# Designing a nanobody against an Actinospica MGMT family protein

The target is an MGMT family protein from Actinospica: MTGSTSRPHVAPYVERVLALVRRIPPAKVMTYGDIAEFLEQGTARQVGAAMSGYGSTVPWWRVVNASGRLPENLRGEAAAHYLAEGTPFDLVGERVRLPRCRWDGSA

The starting nanobody, numbered sequentially along its chain: QVQLQESGGGLVQPGGSLRLSCAASGSDFSRYNMGWYRQPPGKQREWVATIGSGGQKFYADSVKGRFAISRDNAKNTVYLQMNDLKPEDTAVYYCNAFNAAETSWGQGTQVTVSS

Structure prediction before any mutation:
């Protein structure tokens, strides 16, 4: 058994979060909790932290809180993405309609 | 497939205004969502504003209150009214037309804001 460790500049957990987010199909979303559950690692808060730090490189609009929302400052740009992908969302509530677009991790 | 042509770019002083137009041809314009993007010198293309086929409007925080997107389906044209222009608004501005099936882009129009 070797003492091989994570690479110094890459957090393995963050990379697992980002790798999963890259797999979310257009017009589908996951919540922060869904991601933690799928990975069997971390919490919704830890997923949120990974997204806050590294999320600009992935389809970040496909990851939402339990209410189907993003932080307020991102909602306008996210709406453009939802229009482009056909994601069901509620304009007045500024949230995706989770029951109609929640992705379970299947292909 | 829709084809797009931007116009209205130019050189303007800080605080000035410009109106960009994007004319569409080749398809039923009313079925598309329309957007404006910009590519500042040496930077990646960034989203500016979107108007949905139903008329819903969305803006980047950096342009809210200064820019206004509109569309005229009878003329197959989307507009971007840009007020209170700042040097950081200097970019090539692109329009696009999109729906769930496809996306088309214009050629771009240069906007330069310089004192």
């Amino acid at each position: 058994m070797t003492g091989s460790t994570s690479r110094p500049h890459v957090a393995p957990y963050v990379e697992r979060v980002l790798a999963l987010v890259r797999r979310i199909p257009p017009a589908k979303v996951m919540t922060y909790g869904d991601i933690a559950e799928f990975l069997e690692q971390g919490t919704a808060r830890q997923v949120g932290a990974a997204m806050s730090g590294y999320g600009s490189t992935v389809p970040w609009w496909r990851v939402v809180n339990a209410s189907g929302r993003l932080p307020e400052n991102l909602r306008g740009e996210a709406a453009a993405h939802y229009l482009a992908e056909g994601t069901p969302f509620d304009l007045v509530g500024e949230r995706v309609r989770l029951p109609r677009c929640r992705w379970d991790g299947s292909a | 497939q829709v084809q797009l042509q931007e116009s209205g770019g130019g050189l303007v002083q800080p605080g000035g205004s410009l109106r960009l137009s994007c004319a569409a041809s080749g398809s039923d314009f009313s079925r598309y969502n329309m957007g404006w993007y910009r590519q500042p010198p040496g930077k990646q293309r960034e989203w500016v504003a979107t108007i949905g086929s139903g008329g819903q409007k969305f803006y980047a925080d950096s342009v809210k209150g200064r820019f206004a997107i509109s569309r005229d389906n009878a003329k197959n044209t989307v507009y971007l009214q840009m007020n209170d222009l700042k040097p950081e608004d200097t970019a090539v501005y692109y329009c696009n037309a999109f729906n769930a099936a496809e996306t088309s882009w214009g050629q771009g129009t240069q906007v330069t804001v310089s004192s």

All structures here are computer models, and every binding effect is predicted from them rather than measured.

## 1. What does F98W do in CDR3?

F98W is predicted to weaken binding. The nanobody's F98 rests against target L83 and A84, whereas the tryptophan variant cannot be placed reliably. Both side chains are aromatic, so the extra bulk may be the difficulty.

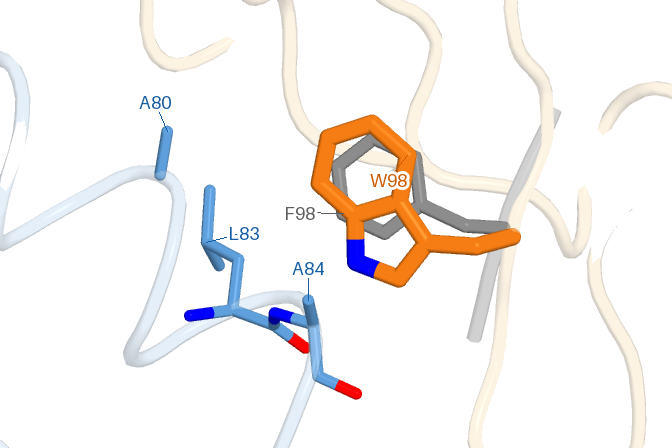
F98W laid onto the earlier pose near A80, L83 and A84, with the old side chain gray, the new one orange and target residues blue. In every panel, a dashed line is a polar contact in that particular model; the text follows the consensus of the predictions, so the two can differ.

## 2. How does F58V fare in CDR2?

With F58V, predicted affinity is lower. The nanobody's F58 lies across target A79, L83, F89 and L91, a hydrophobic patch that valine may be too short to cover in this design. The variant's pose is uncertain.

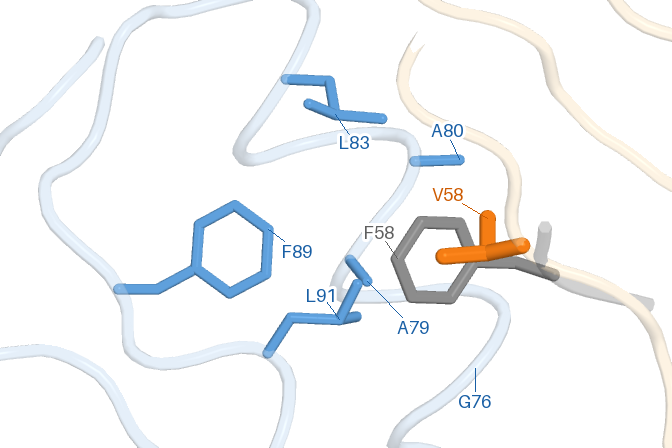
F58V with target G76, A79, A80, L83, F89 and L91.

## 3. What happens with N33L, F98R and N99D together?

The trio gives a predicted loss. Before the change, N33 in CDR1 grazes target L83 and N99 in CDR3 grazes A84; afterwards, no dependable pose emerges. Trading the nanobody's F98 for a charged residue beside nonpolar target side chains could be costly, but no substitution is isolated.

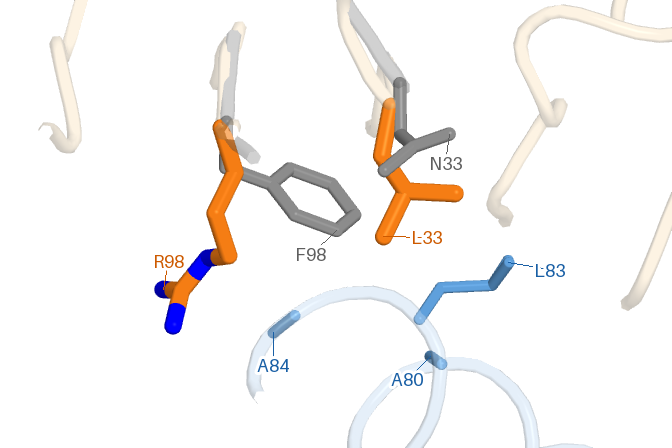
F98R and N33L laid onto the earlier pose, with target A80, L83 and A84.

## 4. What about F98H?

Predicted affinity decreases with F98H. Histidine keeps a flat ring but is more polar than phenylalanine, which may suit target L83 and A84 poorly. Its own contacts are unresolved.

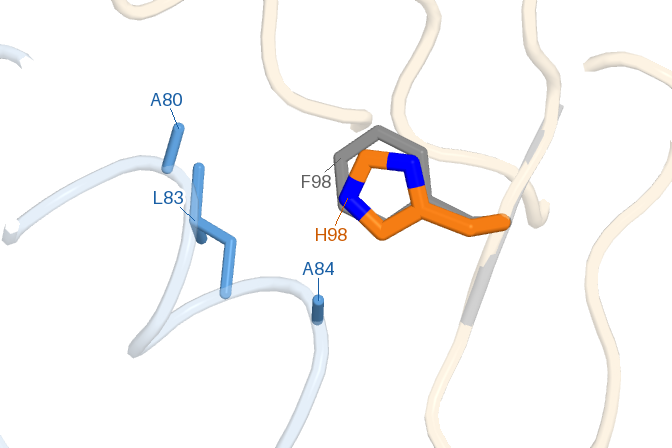
F98H laid onto the earlier pose, beside target A80, L83 and A84.

## 5. Can leucine stand in at position 58?

F58L brings a large predicted loss, with no trustworthy pose. Leucine is hydrophobic but lacks the ring that meets target A79, L83, F89 and L91. The contacts do not explain why it does worse than the smaller valine.

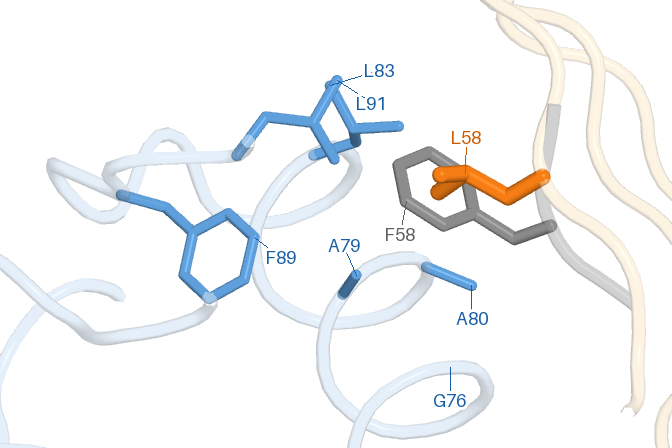
F58L among target G76, A79, A80, L83, F89 and L91.

## 6. What does N33V do in CDR1?

N33V is predicted to strengthen binding and becomes the running best. Where asparagine only brushes target L83, valine sits against A84. A compact nonpolar side chain plausibly suits that alanine's methyl group better than a polar amide.

The interface also shifts. The nanobody's framework Y37 gains a hydrogen bond to target E77, its Q56 moves from target L91 to L83, and its F98 exchanges target L83 for A80. These changes may share in the gain.

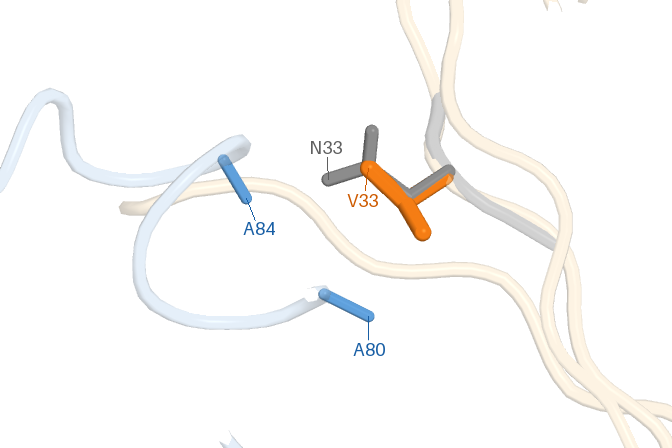
N33V near target A80 and A84, with the old binder laid onto the new pose.

## 7. How do T50I, N99Y and A100L fare together?

Predicted binding is much weaker than for the running best. In that design, T50 in CDR2 contacts target A80, while the nanobody's N99 and A100 skim the target around A84. All three substitutions add bulk, so crowding is possible, though the unsettled pose cannot show where.

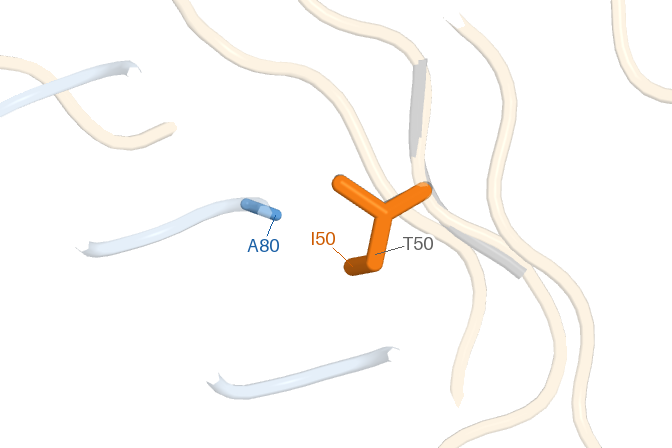
T50I laid onto the earlier pose, next to target A80.

## 8. What does A100T do alone?

A100T sharply lowers predicted affinity. The nanobody's A100 only just reaches target P26, A84 and E85, and threonine leaves the complex without a clear pose. Light contact need not mean spare room: a branched side chain may keep CDR3 from approaching closely.

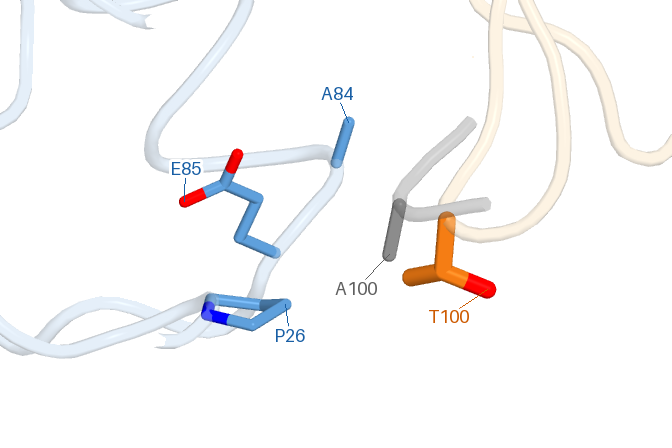
A100T laid onto the earlier pose, with target P26, A84 and E85.

## 9. What about F58N?

F58N is predicted to weaken binding greatly. In the running best, F58 touches target G76, A79, A80, L83 and L91. An amide is probably a poor partner for this nonpolar surface, although the variant's contacts cannot be established.

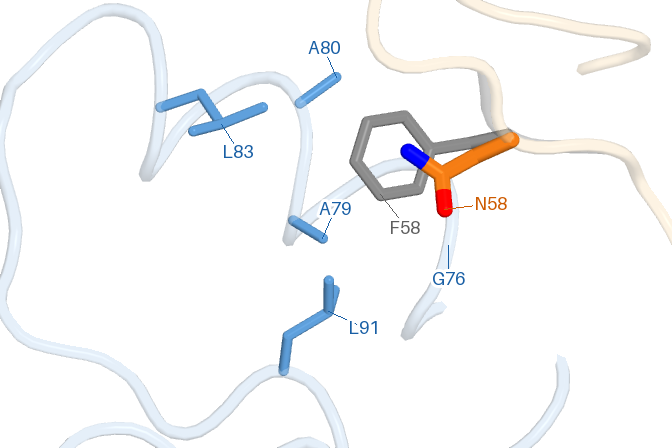
F58N laid onto the earlier pose, with target G76, A79, A80, L83 and L91.

## 10. Can leucine stand in at position 98?

F98L produces a large predicted gain and joins N33V in the running best. Leucine meets the same target residues as phenylalanine, A80, H81 and A84, while the nanobody's V33 now also reaches target A80 and L83.

A smaller, still hydrophobic side chain may let the two chains nestle closer. That would fit the earlier predicted losses with bulkier tryptophan and more polar histidine.

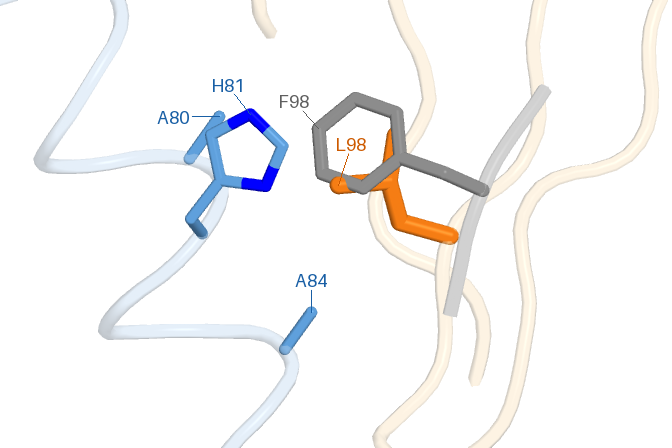
F98L against target A80, H81 and A84.

## 11. What happens with G52R, F58H and L98M?

Predicted affinity falls steeply, and no convincing pose remains. In CDR2, arginine replaces a glycine that grazes target L83, and histidine replaces the ring now touching target A79 and L91. Methionine displaces the nanobody's newly installed leucine. Added bulk, polarity or altered shape could each be responsible.

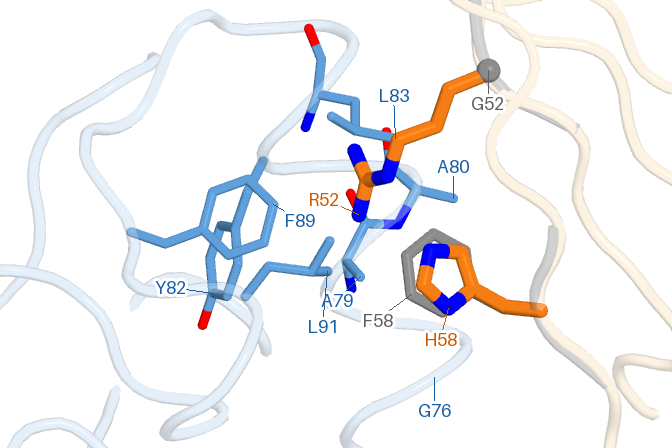
F58H and G52R laid onto the earlier pose, with target G76, A79, A80, Y82, L83, F89 and L91.

## 12. How do V33F, N99L and A100I fare?

This combination is a large predicted loss, with an uncertain pose. In the running best, V33 fits against target A80, L83 and A84, N99 brushes A84, and the backbone of A100 hydrogen-bonds to the backbone of A84. Larger side chains might disrupt this close approach, but their separate effects are unknown.

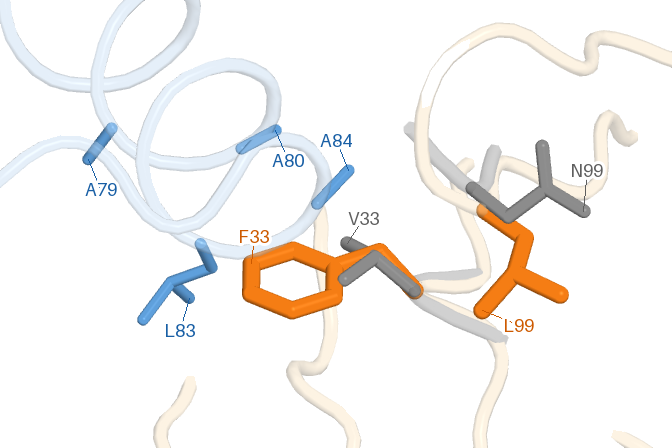
V33F and N99L laid onto the earlier pose, with target A79, A80, L83 and A84.

## 13. What does N99V do alone?

N99V leaves predicted affinity about the same, so the running best keeps asparagine. Either residue makes only glancing contact with target A84, which suggests that this side chain contributes little.

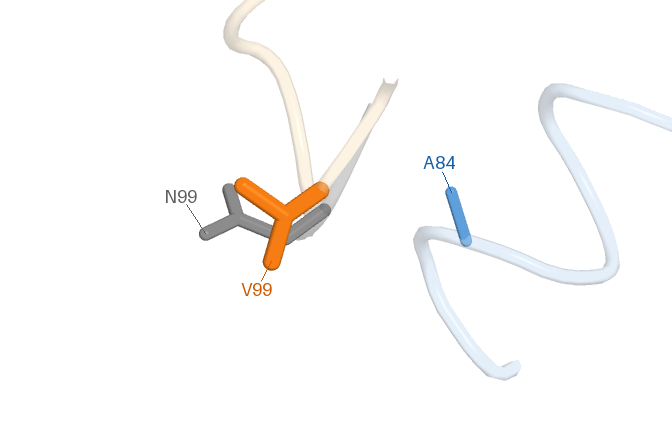
N99V beside target A84.

## 14. What about V33F, F58V and L98Q together?

Predicted binding is far weaker, and the variant finds no reliable pose. The nanobody's V33 and L98 both meet target A80 and A84; one becomes bulkier and the other polar. Its F58 also loses the ring that touches target A79 and L91. Any of these could contribute.

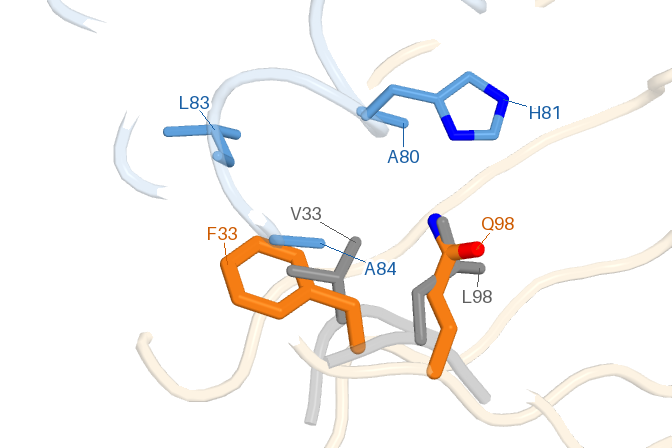
V33F and L98Q with target A80, H81, L83 and A84.

## 15. How does Q56E fare in CDR2?

Predicted affinity is essentially unchanged with Q56E, and the running best retains glutamine. Both side chains lean on target L83. They are alike in length and shape, which may matter more here than the charge at the tip.

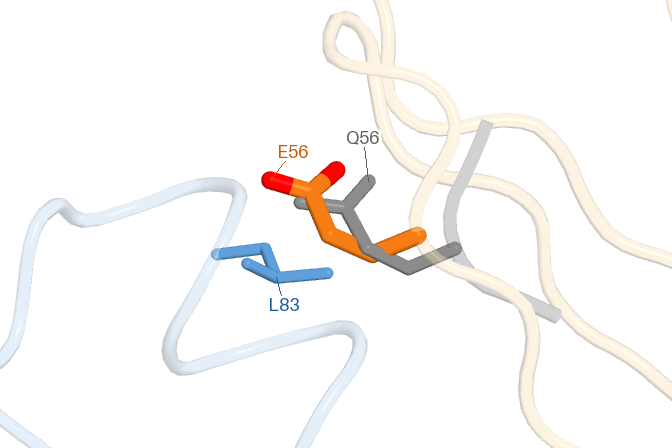
Q56E next to target L83.

## 16. What happens with G54E, K57L and F58V?

Predicted affinity increases, and all three CDR2 substitutions enter the running best. The nanobody's positions 54 and 57 make no consistent target contact before or after. At its position 58, valine touches target G76 in place of phenylalanine's A79 and L91.

The contacts do not explain the gain, and no single substitution can claim it. F58V alone was a predicted loss in the starting design, so its effect may depend on the surrounding sequence.

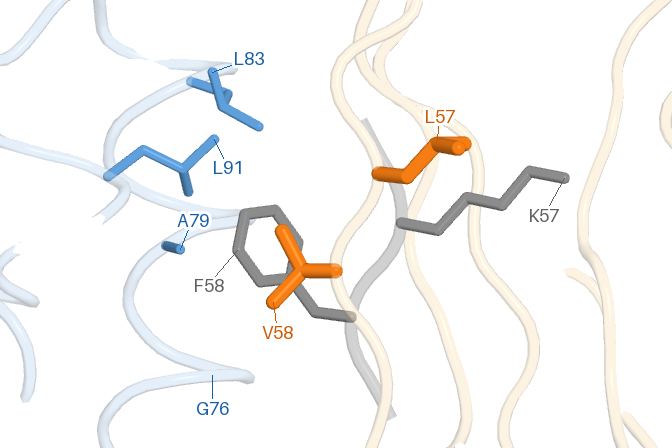
F58V and K57L with target G76, A79, L83 and L91.

## What does this target want from a binder?

The best design overall carries N33V, G54E, K57L, F58V and F98L. Its modelled interface is confident, and its predicted binding is far stronger than that of the starting nanobody.

Its sequence is: QVQLQESGGGLVQPGGSLRLSCAASGSDFSRYVMGWYRQPPGKQREWVATIGSEGQLVYADSVKGRFAISRDNAKNTVYLQMNDLKPEDTAVYYCNALNAAETSWGQGTQVTVSS

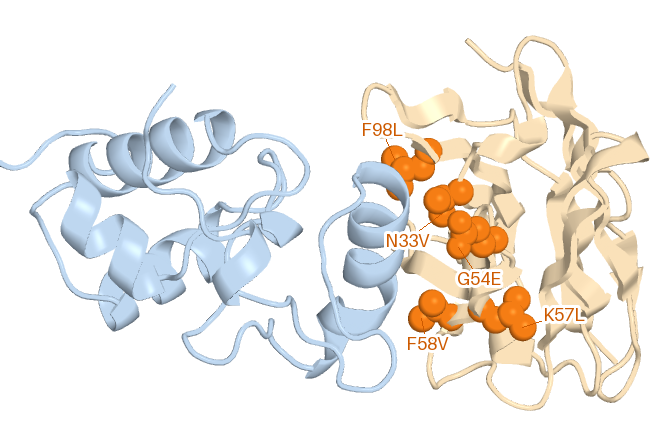
The whole final complex, with the target pale blue, the binder pale orange and side chains that differ from the start as orange spheres.

The predictions favor a close fit to the target's helical surface from G76 to A84. At its center, the small target residues A80 and A84 are best met by moderately sized aliphatic side chains: valine at nanobody position 33, which also reaches target L83, and leucine at 98, which also reaches H81.

Around them, the nanobody's Y37 hydrogen-bonds to target E77, its W47 covers target G76 and E77, and its T50 meets target A80. None of these three is varied alone, so alternatives remain open. Alanine is favored at nanobody position 100, whose backbone bonds to target A84.

Nanobody position 56 accepts glutamine or glutamate, and 99 accepts asparagine or valine. Position 58 appears to depend on context: phenylalanine beats each single replacement tried, yet valine serves in the best design alongside E54 and L57.

The predictions argue against aromatic rings at nanobody position 98, threonine at 100, and leucine or asparagine at 58. Combinations that add bulk or polarity near target A80 and A84 also fare poorly, so compact, nonpolar contacts are the favored choice there.